# Mutating a nanobody against ComEB deoxycytidylate deaminase

The surface this nanobody covers on ComEB deoxycytidylate deaminase lies mostly near the enzyme's C-terminus. It includes a hydrophobic patch on neighbouring strands, a largely polar loop, and a helix carrying both aromatic and acidic side chains.

Target sequence: MNWDEYFMQMAELVATKSKDRSTKVGCVIVGPSHEVRTTGYNGFCRGVYDDGVESRHEKPEKYFWVEHAERNAIYNAARNGIALEGCTAYVTMIPCADCTRGLIQSGVKRVFFCHYAGDNEKWSESFERSYEMAKEAGVELKIV

Starting nanobody: EVQLVESGGGLVQAGGSLRLSCVASGITVSKAFLAWYRQPPGNERDWVASIFMKYIQYADSVKGRFTVSRDNAKNTLYLQMNSLEPEDTATYYCLDYQRNIWGQGTLVTVSS

The two are predicted to dock like this:
């Protein structure tokens, strides 16, 4: 098992903690020596009620409440004073433009993602912008 | 209904070349996020190459040997495979990444 397979499987394991009913995403960010620096999965912010609040898990209301795996990983690192400059992010789904901006600003240099079993057609313009800004910023964005 | 149909697989000698086709219906190839995957015998599916708009990317194991292209008039995605090695033996699939739709696959066998 090569390193990309190893860390992508770790991101898939992280995704299993998500309570999201349609889309479970995991993110693992690793340093140049293959040390895991942070993880994140999509879900409600820490301390925000996500149990017994069924309306918050339903579309379209959930889009006000759910934070993305990538941003959760970045802010988890920030809460703990962990640098992400020069790191590689493994994400179980292509990051949207919003998350790609966060990854670029955090200093991540490589963003690798895998096939995600789901329909994402409506996000096509966002994904195109993810590729455009990653290329301009010198951040490698690709499937592994 | 979206459909992807691969063709062009077969038996080829090491060092040889082969071109795979993926004919799409129900989508526009020039706008879709499309990828080639392969599944070696007894193994999991591995990413080979992808194309989305002007962005074309390759797995390290195939860089310099494989080339992705599109024919928009025929709504077809191609994978040109040169300098084939026995390790390239696999069933090759095309994928519409955003719709999560796979073709049926085409078998490539590279003999030593």
């Amino acid at each position: 098992m090569n390193w990309d397979e190893y860390f992508m499987q770790m991101a898939e394991l992280v995704a299993t903690k998500s309570k999201d009913r349609s889309t479970k995403v995991g993110c693992v960010i690793v340093g140049p020596s293959h040390e895991v620096r942070t993880t994140g999965y999509n879900g409600f912010c820490r301390g925000v009620y996500d149990d017994g609040v069924e309306s918050r898990h339903e579309k379209p209301e959930k889009y006000f409440w759910v934070e993305h795996a990538e941003r959760n990983a970045i802010y988890n690192a920030a809460r703990n004073g962990i640098a992400l400059e020069g790191c590689t992010a493994y994400v179980t789904m292509i990051p949207c433009a919003d998350c790609t901006r966060g990854l670029i600003q955090s200093g991540v240099k490589r963003v690798f993602f895998c096939h995600y079993a789901g329909d994402n057609e409506k996000w096509s313009e966002s994904f195109e912008r993810s590729y455009e800004m990653a290329k301009e910023a010198g951040v490698e964005l690709k499937i592994v | 209904e979206v459909q992807l149909v691969e063709s062009g697989g077969g038996l080829v000698q090491a060092g040889g070349s082969l071109r795979l086709s993926c004919v799409a219906s129900g989508i526009t190839v020039s706008k879709a996020f499309l990828a080639w995957y392969r599944q070696p015998p007894g193994n999991e599916r591995d990413w080979v190459a992808s194309i989305f708009m002007k962005y074309i990317q390759y797995a390290d194991s195939v860089k310099g040997r494989f080339t992705v292209s599109r024919d928009n008039a025929k709504n077809t995605l191609y994978l040109q495979m040169n300098s084939l090695e026995p390790e390239d033996t696999a069933t090759y699939y095309c994928l519409d990444y955003q719709r999560n739709i796979w073709g049926q696959g085409t078998l490539v066998t590279v003999s030593s």

All structures and binding effects described here are computed, not measured. Residues are numbered sequentially along each chain, without an antibody numbering scheme. Every mutation is in the binder, and each round is compared with the baseline, the best design so far.

## Round 1

Binder Phe33, in CDR1, rests against target Ile94, Phe113, Tyr131 and Ile143. Is the interaction likely to be reinforced by p.Phe33Tyr?

No, it is predicted to be severely undermined, and no reliable binding arrangement emerges. The added hydroxyl may be costly to bury among these largely nonpolar neighbours.

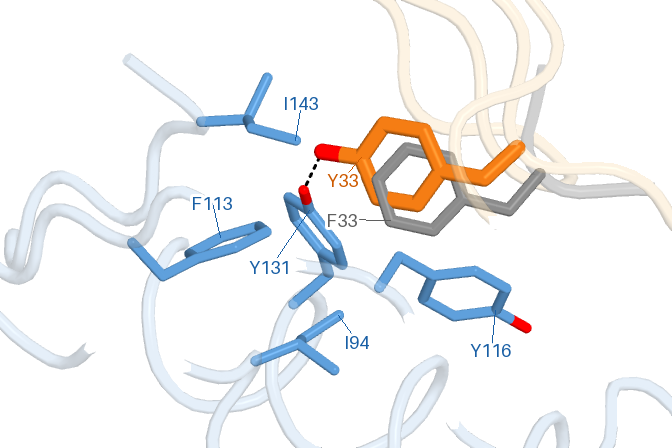
The p.Phe33Tyr site, with the old side chain gray, the new one orange, and target residues including Ile94, Phe113 and Tyr131 blue. These views use one predicted model apiece and draw its polar contacts as dashes; the text counts only contacts that most of the models share.

## Round 2

Binder Tyr97, in CDR3, hydrogen-bonds to the backbone of target Ile94 and Cys114 and also contacts Phe113, His115 and Ile143. Is predicted binding tighter or looser after p.Tyr97Val?

Much looser. Valine reaches only His115 and Ile143, without the hydrogen bonds. Elsewhere, binder Tyr37 gains a bond to the target Val144 backbone, while binder Gln57 loses its bond to target Tyr131. Valine probably cannot fill the space the ring occupies.

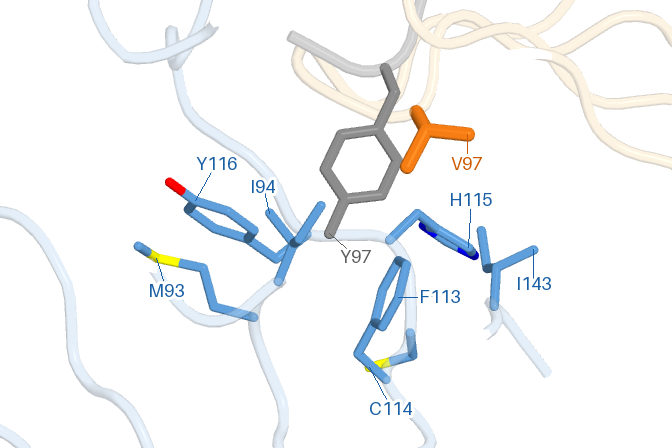
The p.Tyr97Val mutation beside target Ile94, Phe113, His115 and Ile143.

## Round 3

Binder Asn100, in CDR3, hydrogen-bonds to target His115 and lies against Ala117 and Gly118. Does the p.Asn100Arg variant still hold onto the target as well as before?

No, it is predicted to hold on far less well, and its placement is uncertain. Long, charged arginine may not fit where a compact amide sits close to the target loop.

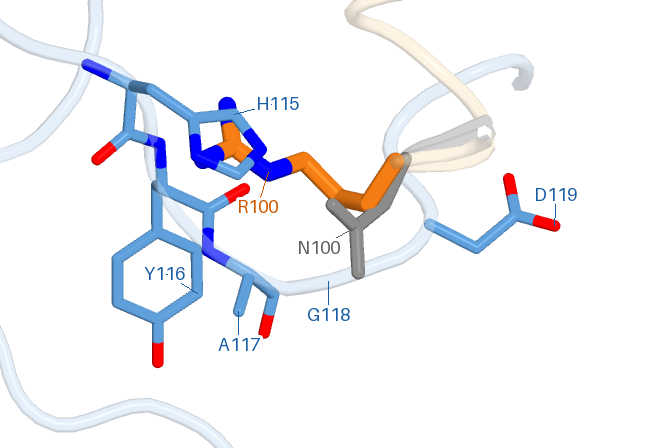
The p.Asn100Arg variant overlaid on the baseline pose, near target His115, Ala117 and Gly118.

## Round 4

Binder Tyr97 lies against target Phe113, His115 and Ile143 while bonding to the nearby backbone. If the baseline acquires p.Tyr97Lys, which direction would binding move?

Sharply downward, the prediction says, with no dependable complex. Lysine has length but no flat ring, and would probably bring an unpaired charge into a hydrophobic patch.

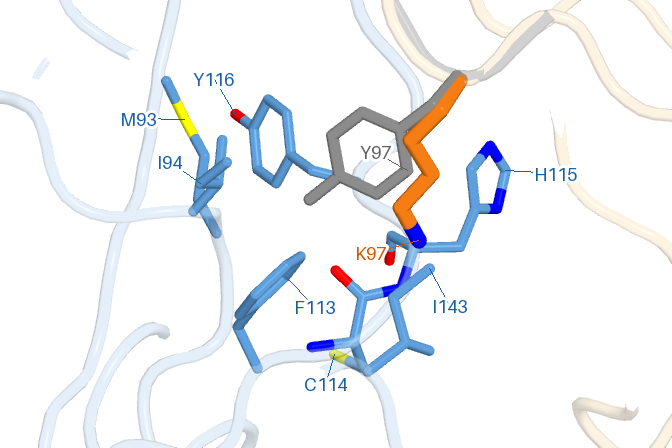
The p.Tyr97Lys variant overlaid on the baseline pose, near target Phe113, His115 and Ile143.

## Round 5

Binder Tyr58, in CDR2, has no consistent target contact, while Leu95, in CDR3, touches target His115. Is the interaction likely to be reinforced by p.Tyr58Ser with p.Leu95Ile?

No, it is expected to be greatly undermined. The variant cannot be placed reliably, so contacts offer no explanation. Serine might remove support within the nanobody, or isoleucine's branching might disturb CDR3, but their effects cannot be separated.

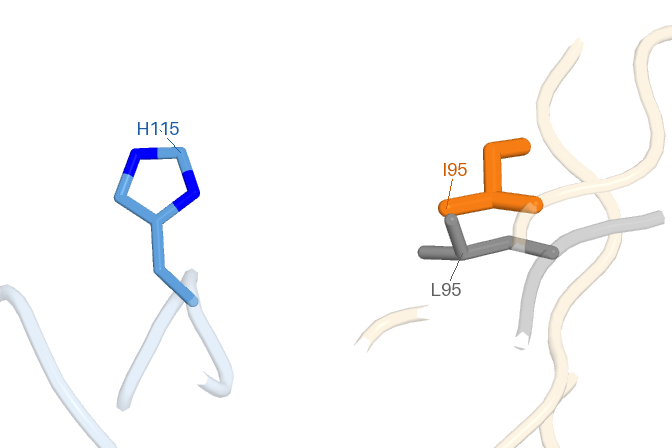
The p.Leu95Ile mutation next to target His115.

## Round 6

In CDR2, binder Phe52 leans on target Phe127, Glu128 and Tyr131. Binder Gln57 hydrogen-bonds to target Tyr131 and the Leu141 backbone, and touches Lys142. Tighter or looser binding after p.Phe52Ile with p.Gln57Arg?

Far looser, by prediction, with no clear binding mode. Isoleucine may cover the helix poorly, and arginine may forfeit the amide's bonds while bringing positive charge toward Lys142. Either could be responsible.

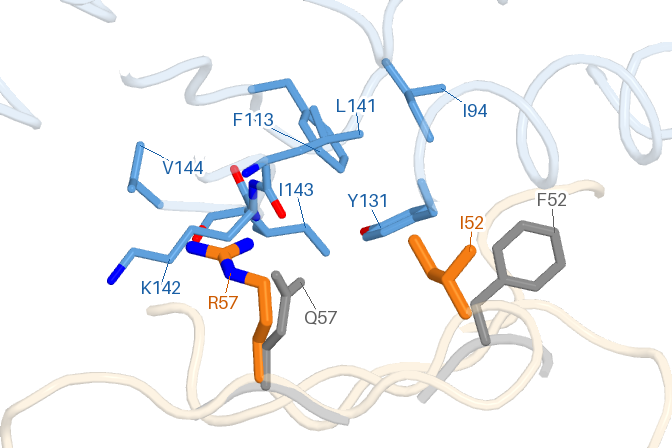
The p.Phe52Ile and p.Gln57Arg variant overlaid on the baseline pose, with target Tyr131, Leu141 and Lys142.

## Round 7

Binder Gln98, in CDR3, makes a backbone-to-backbone hydrogen bond with target Asn120 and touches Glu121, Ser124 and Phe127. Does the p.Gln98Asn variant hold on as well as before?

Yes, and it is predicted to hold on better. Asn98 keeps the Asn120 bond and the packing against Glu121 and Phe127, adds a backbone bond with Glu121, and hydrogen-bonds to Ser124. The shorter amide plausibly lets the loops fit more closely. This variant becomes the baseline.

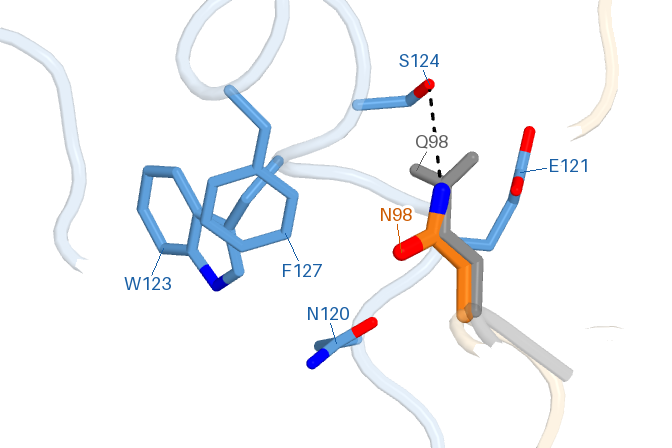
The p.Gln98Asn mutation among target Asn120, Glu121, Ser124 and Phe127.

## Round 8

Binder Arg99, in CDR3, lies along target Glu121 and forms a salt bridge with it. If the baseline acquires p.Arg99Tyr, which way would binding move?

Steeply downward in the prediction, leaving no trustworthy arrangement. Neutral tyrosine cannot replace the salt bridge, which may help anchor CDR3 to this acidic loop.

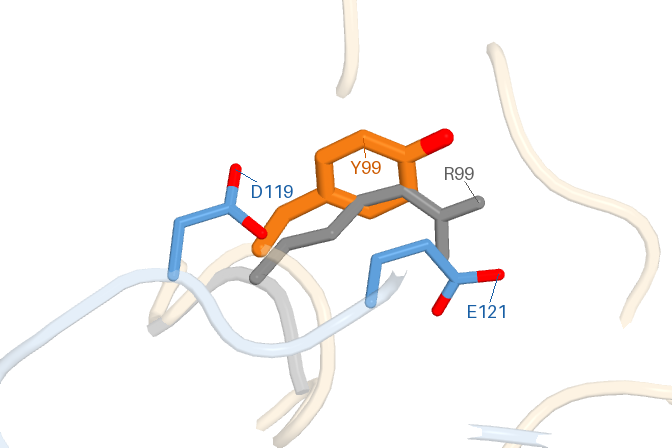
The p.Arg99Tyr variant overlaid on the baseline pose, near target Asp119 and Glu121.

## Round 9

Binder Met53, in CDR2, touches target Glu128. Binder Tyr97 covers the hydrophobic patch and bonds to the backbone of target Ile94 and Cys114. Is the interaction likely to be reinforced by p.Met53Arg with p.Tyr97Phe?

Yes, it is predicted to be reinforced. Arg53 keeps the Glu128 contact and forms salt bridges with target Glu125 and Glu128. Phe97 gives up tyrosine's bonds but still meets target Phe113, His115 and Ile143, and its backbone hydrogen-bonds to His115. Binder Asn100 gains packing against His115, while Asn98 loses its bond to target Ser124.

Charge pairing with the acidic helix is a plausible benefit, and the hydroxyl at 97 appears dispensable here, though neither mutation is tested alone. Both join Asn98 in the baseline.

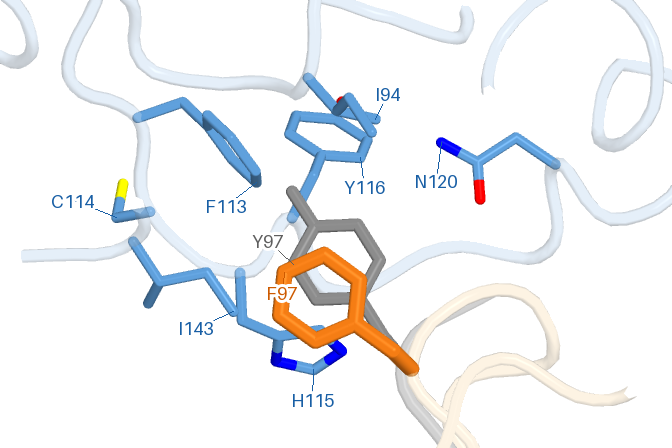
The p.Tyr97Phe mutation beside target Phe113, His115 and Ile143.

## Round 10

Binder Phe97 contacts target Phe113, His115 and Ile143, and binder Arg99 pairs with target Glu121. Tighter or looser binding after p.Phe97Gln with p.Arg99Ser?

Much looser is the prediction, and no convincing complex forms. Both an aromatic ring and a positive charge disappear. Earlier rounds suggest that either loss could hurt.

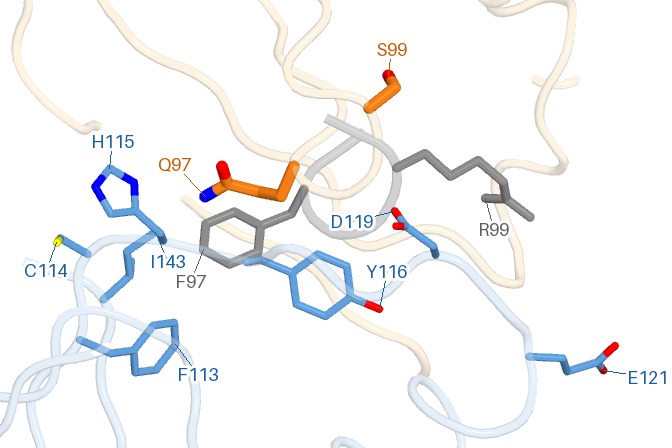
The p.Phe97Gln and p.Arg99Ser mutations with target Phe113, His115, Glu121 and Ile143.

## Round 11

Binder Phe52 spans Phe127, Glu128 and Tyr131 on the target helix. Does the p.Phe52Leu variant still hold on as well?

No, it is predicted to hold on less well. Leucine keeps Glu128 and Tyr131 but misses Phe127. Binder Arg53 loses its bridge to target Glu125, although binder Tyr55 gains contact with target Glu132. Hydrophobicity alone seems an incomplete substitute for the ring's shape and reach.

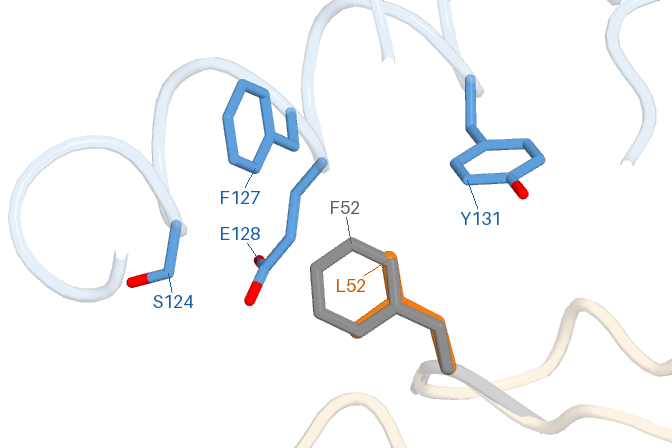
The p.Phe52Leu mutation facing target Phe127, Glu128 and Tyr131.

## Round 12

Binder Phe52 sits against target Phe127, Glu128 and Tyr131, and binder Leu95 against target His115. Supposing the baseline acquires p.Phe52Trp and p.Leu95His, where would binding go?

Far downward, as modelled, with no settled position on the target. Tryptophan may be too bulky, or histidine too polar to replace leucine. The pairing leaves the cause open.

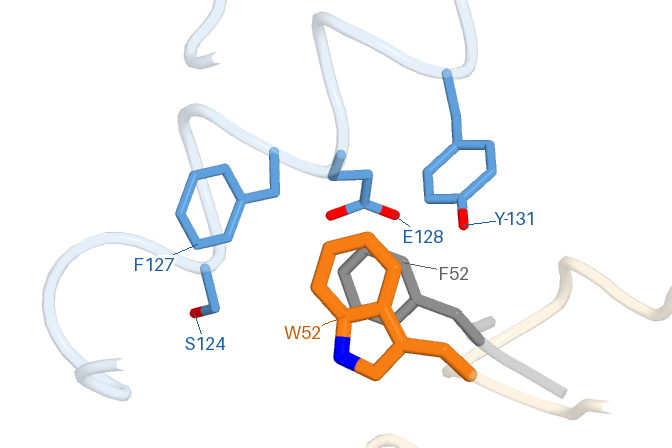
The p.Phe52Trp mutation facing target Phe127, Glu128 and Tyr131.

## Round 13

Binder Ser50, in CDR2, just grazes target Ile143, while binder Arg53 pairs with target Glu125 and Glu128. Is the interaction likely to be reinforced by p.Ser50Asp with p.Arg53Gly?

No, it is predicted to be badly undermined, and the binding geometry is unresolved. Glycine cannot form the salt bridges, and aspartate may bury a charge beside Ile143. Both could contribute.

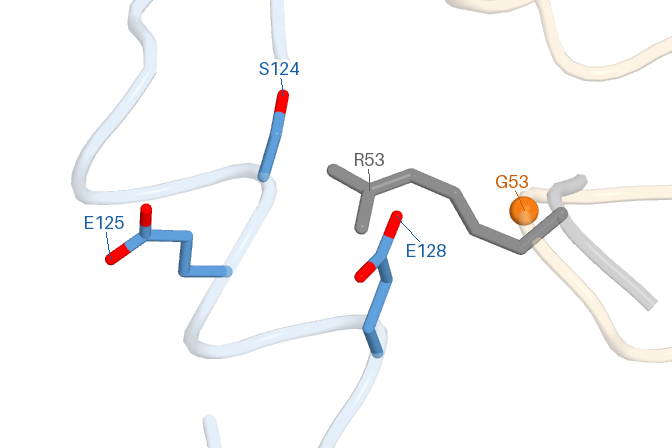
The p.Arg53Gly mutation near target Ser124, Glu125 and Glu128.

## Round 14

Binder Tyr55, in CDR2, rests on target Tyr131. Tighter or looser binding after p.Tyr55Gly?

Much looser, as computed, with no credible placement. Removing the side chain probably sacrifices aromatic packing, and glycine may also make CDR2 too flexible.

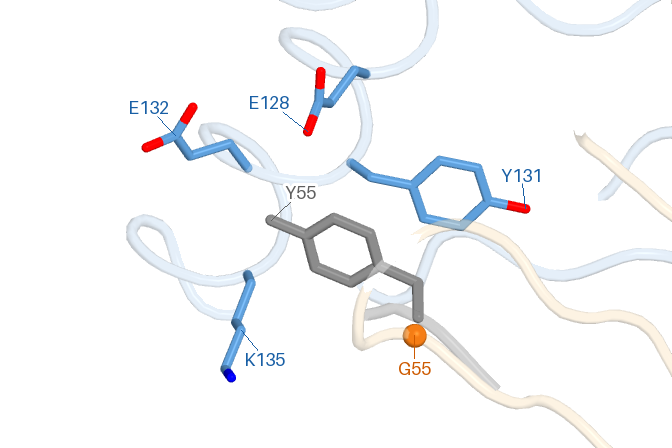
The p.Tyr55Gly variant overlaid on the baseline pose, near target Tyr131, Glu132 and Lys135.

## Round 15

In the baseline, binder Phe33 contacts target Tyr131 and Ile143. Does the p.Phe33Leu variant hold on as well as before?

No, its predicted hold is far weaker. Leucine only brushes target Ile94, Phe113 and Tyr131. Backbone hydrogen bonds from binder Phe97 to target His115 and from binder Asn98 to target Asn120 also disappear. Together with round 1, this suggests a site suited to a full ring without a polar tip.

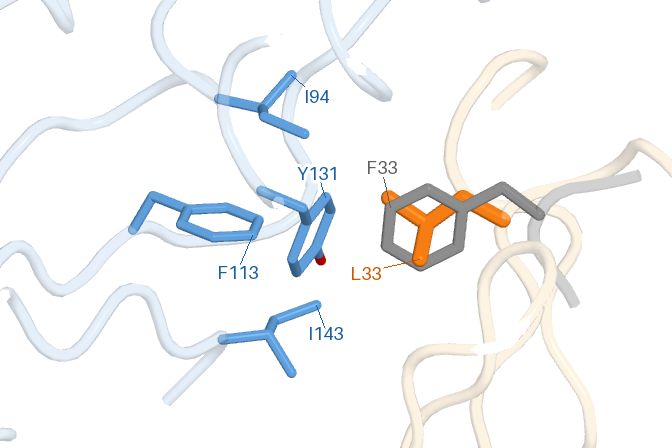
The p.Phe33Leu mutation among target Ile94, Phe113, Tyr131 and Ile143.

## Round 16

Binder Leu95 touches target His115. If the baseline acquires p.Leu95Trp, which direction would binding move?

Strongly downward, by prediction. Tryptophan still touches His115, but binder Phe97 loses its backbone bond to that residue and its contact with target Ile143. The larger side chain may displace its neighbour. Isoleucine and histidine also accompany losses here, consistent with a preference for leucine's shape.

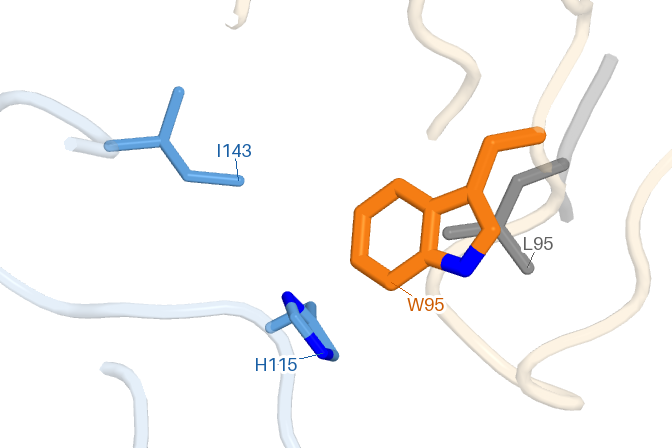
The p.Leu95Trp mutation beside target His115 and Ile143.

## Round 17

Binder Tyr55 meets target Tyr131 on the glutamate-rich helix. Is the interaction likely to be reinforced by p.Tyr55Lys?

No, it is expected to be heavily undermined, and no well-defined complex appears. As with glycine, losing the ring is a likely cause. Nearby glutamates apparently do not compensate, and target Lys135 might repel the new charge.

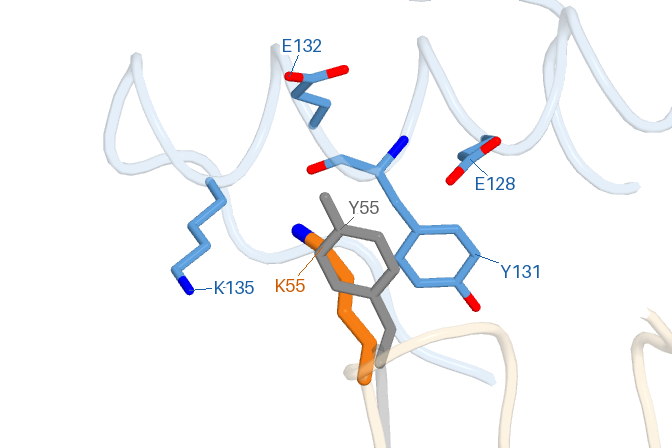
The p.Tyr55Lys variant overlaid on the baseline pose, near target Glu128, Tyr131, Glu132 and Lys135.

## What the target wants from a binder

The best design overall comes from round 9 and carries p.Met53Arg, p.Tyr97Phe and p.Gln98Asn. It is predicted to bind better than the starting nanobody, with a confidently modelled interface.

Final nanobody: EVQLVESGGGLVQAGGSLRLSCVASGITVSKAFLAWYRQPPGNERDWVASIFRKYIQYADSVKGRFTVSRDNAKNTLYLQMNSLEPEDTATYYCLDFNRNIWGQGTLVTVSS

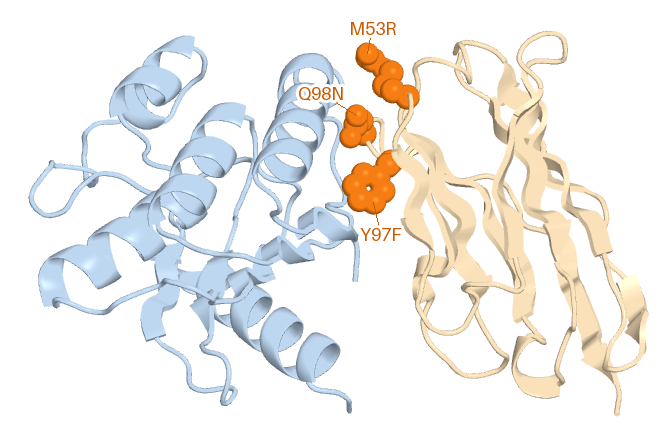
The final complex, with the target pale blue, the binder pale orange, and side chains that differ from the start as orange spheres.

The predictions favor an aromatic core in the binder: Phe33 against target Tyr131 and Ile143, Phe52 and Tyr55 along the helix, and Phe97 over target Phe113, His115 and Ile143. Binder Leu95 supplies a modestly sized contact with His115. Framework Trp47 and Trp102 also touch the target, but remain untested.

Around this core, they favor binder Arg99 opposite target Glu121 and, introduced together with Phe97, Arg53 opposite target Glu125 and Glu128. Short amides at binder positions 98 and 100 suit the target loop, while binder Gln57 supplies hydrogen bonds to target Tyr131 and Leu141.

They disfavor replacing the core rings with aliphatic, charged or tiny residues, adding a hydroxyl at 33, placing bulky side chains at 95 or 100, and removing the charge at 99.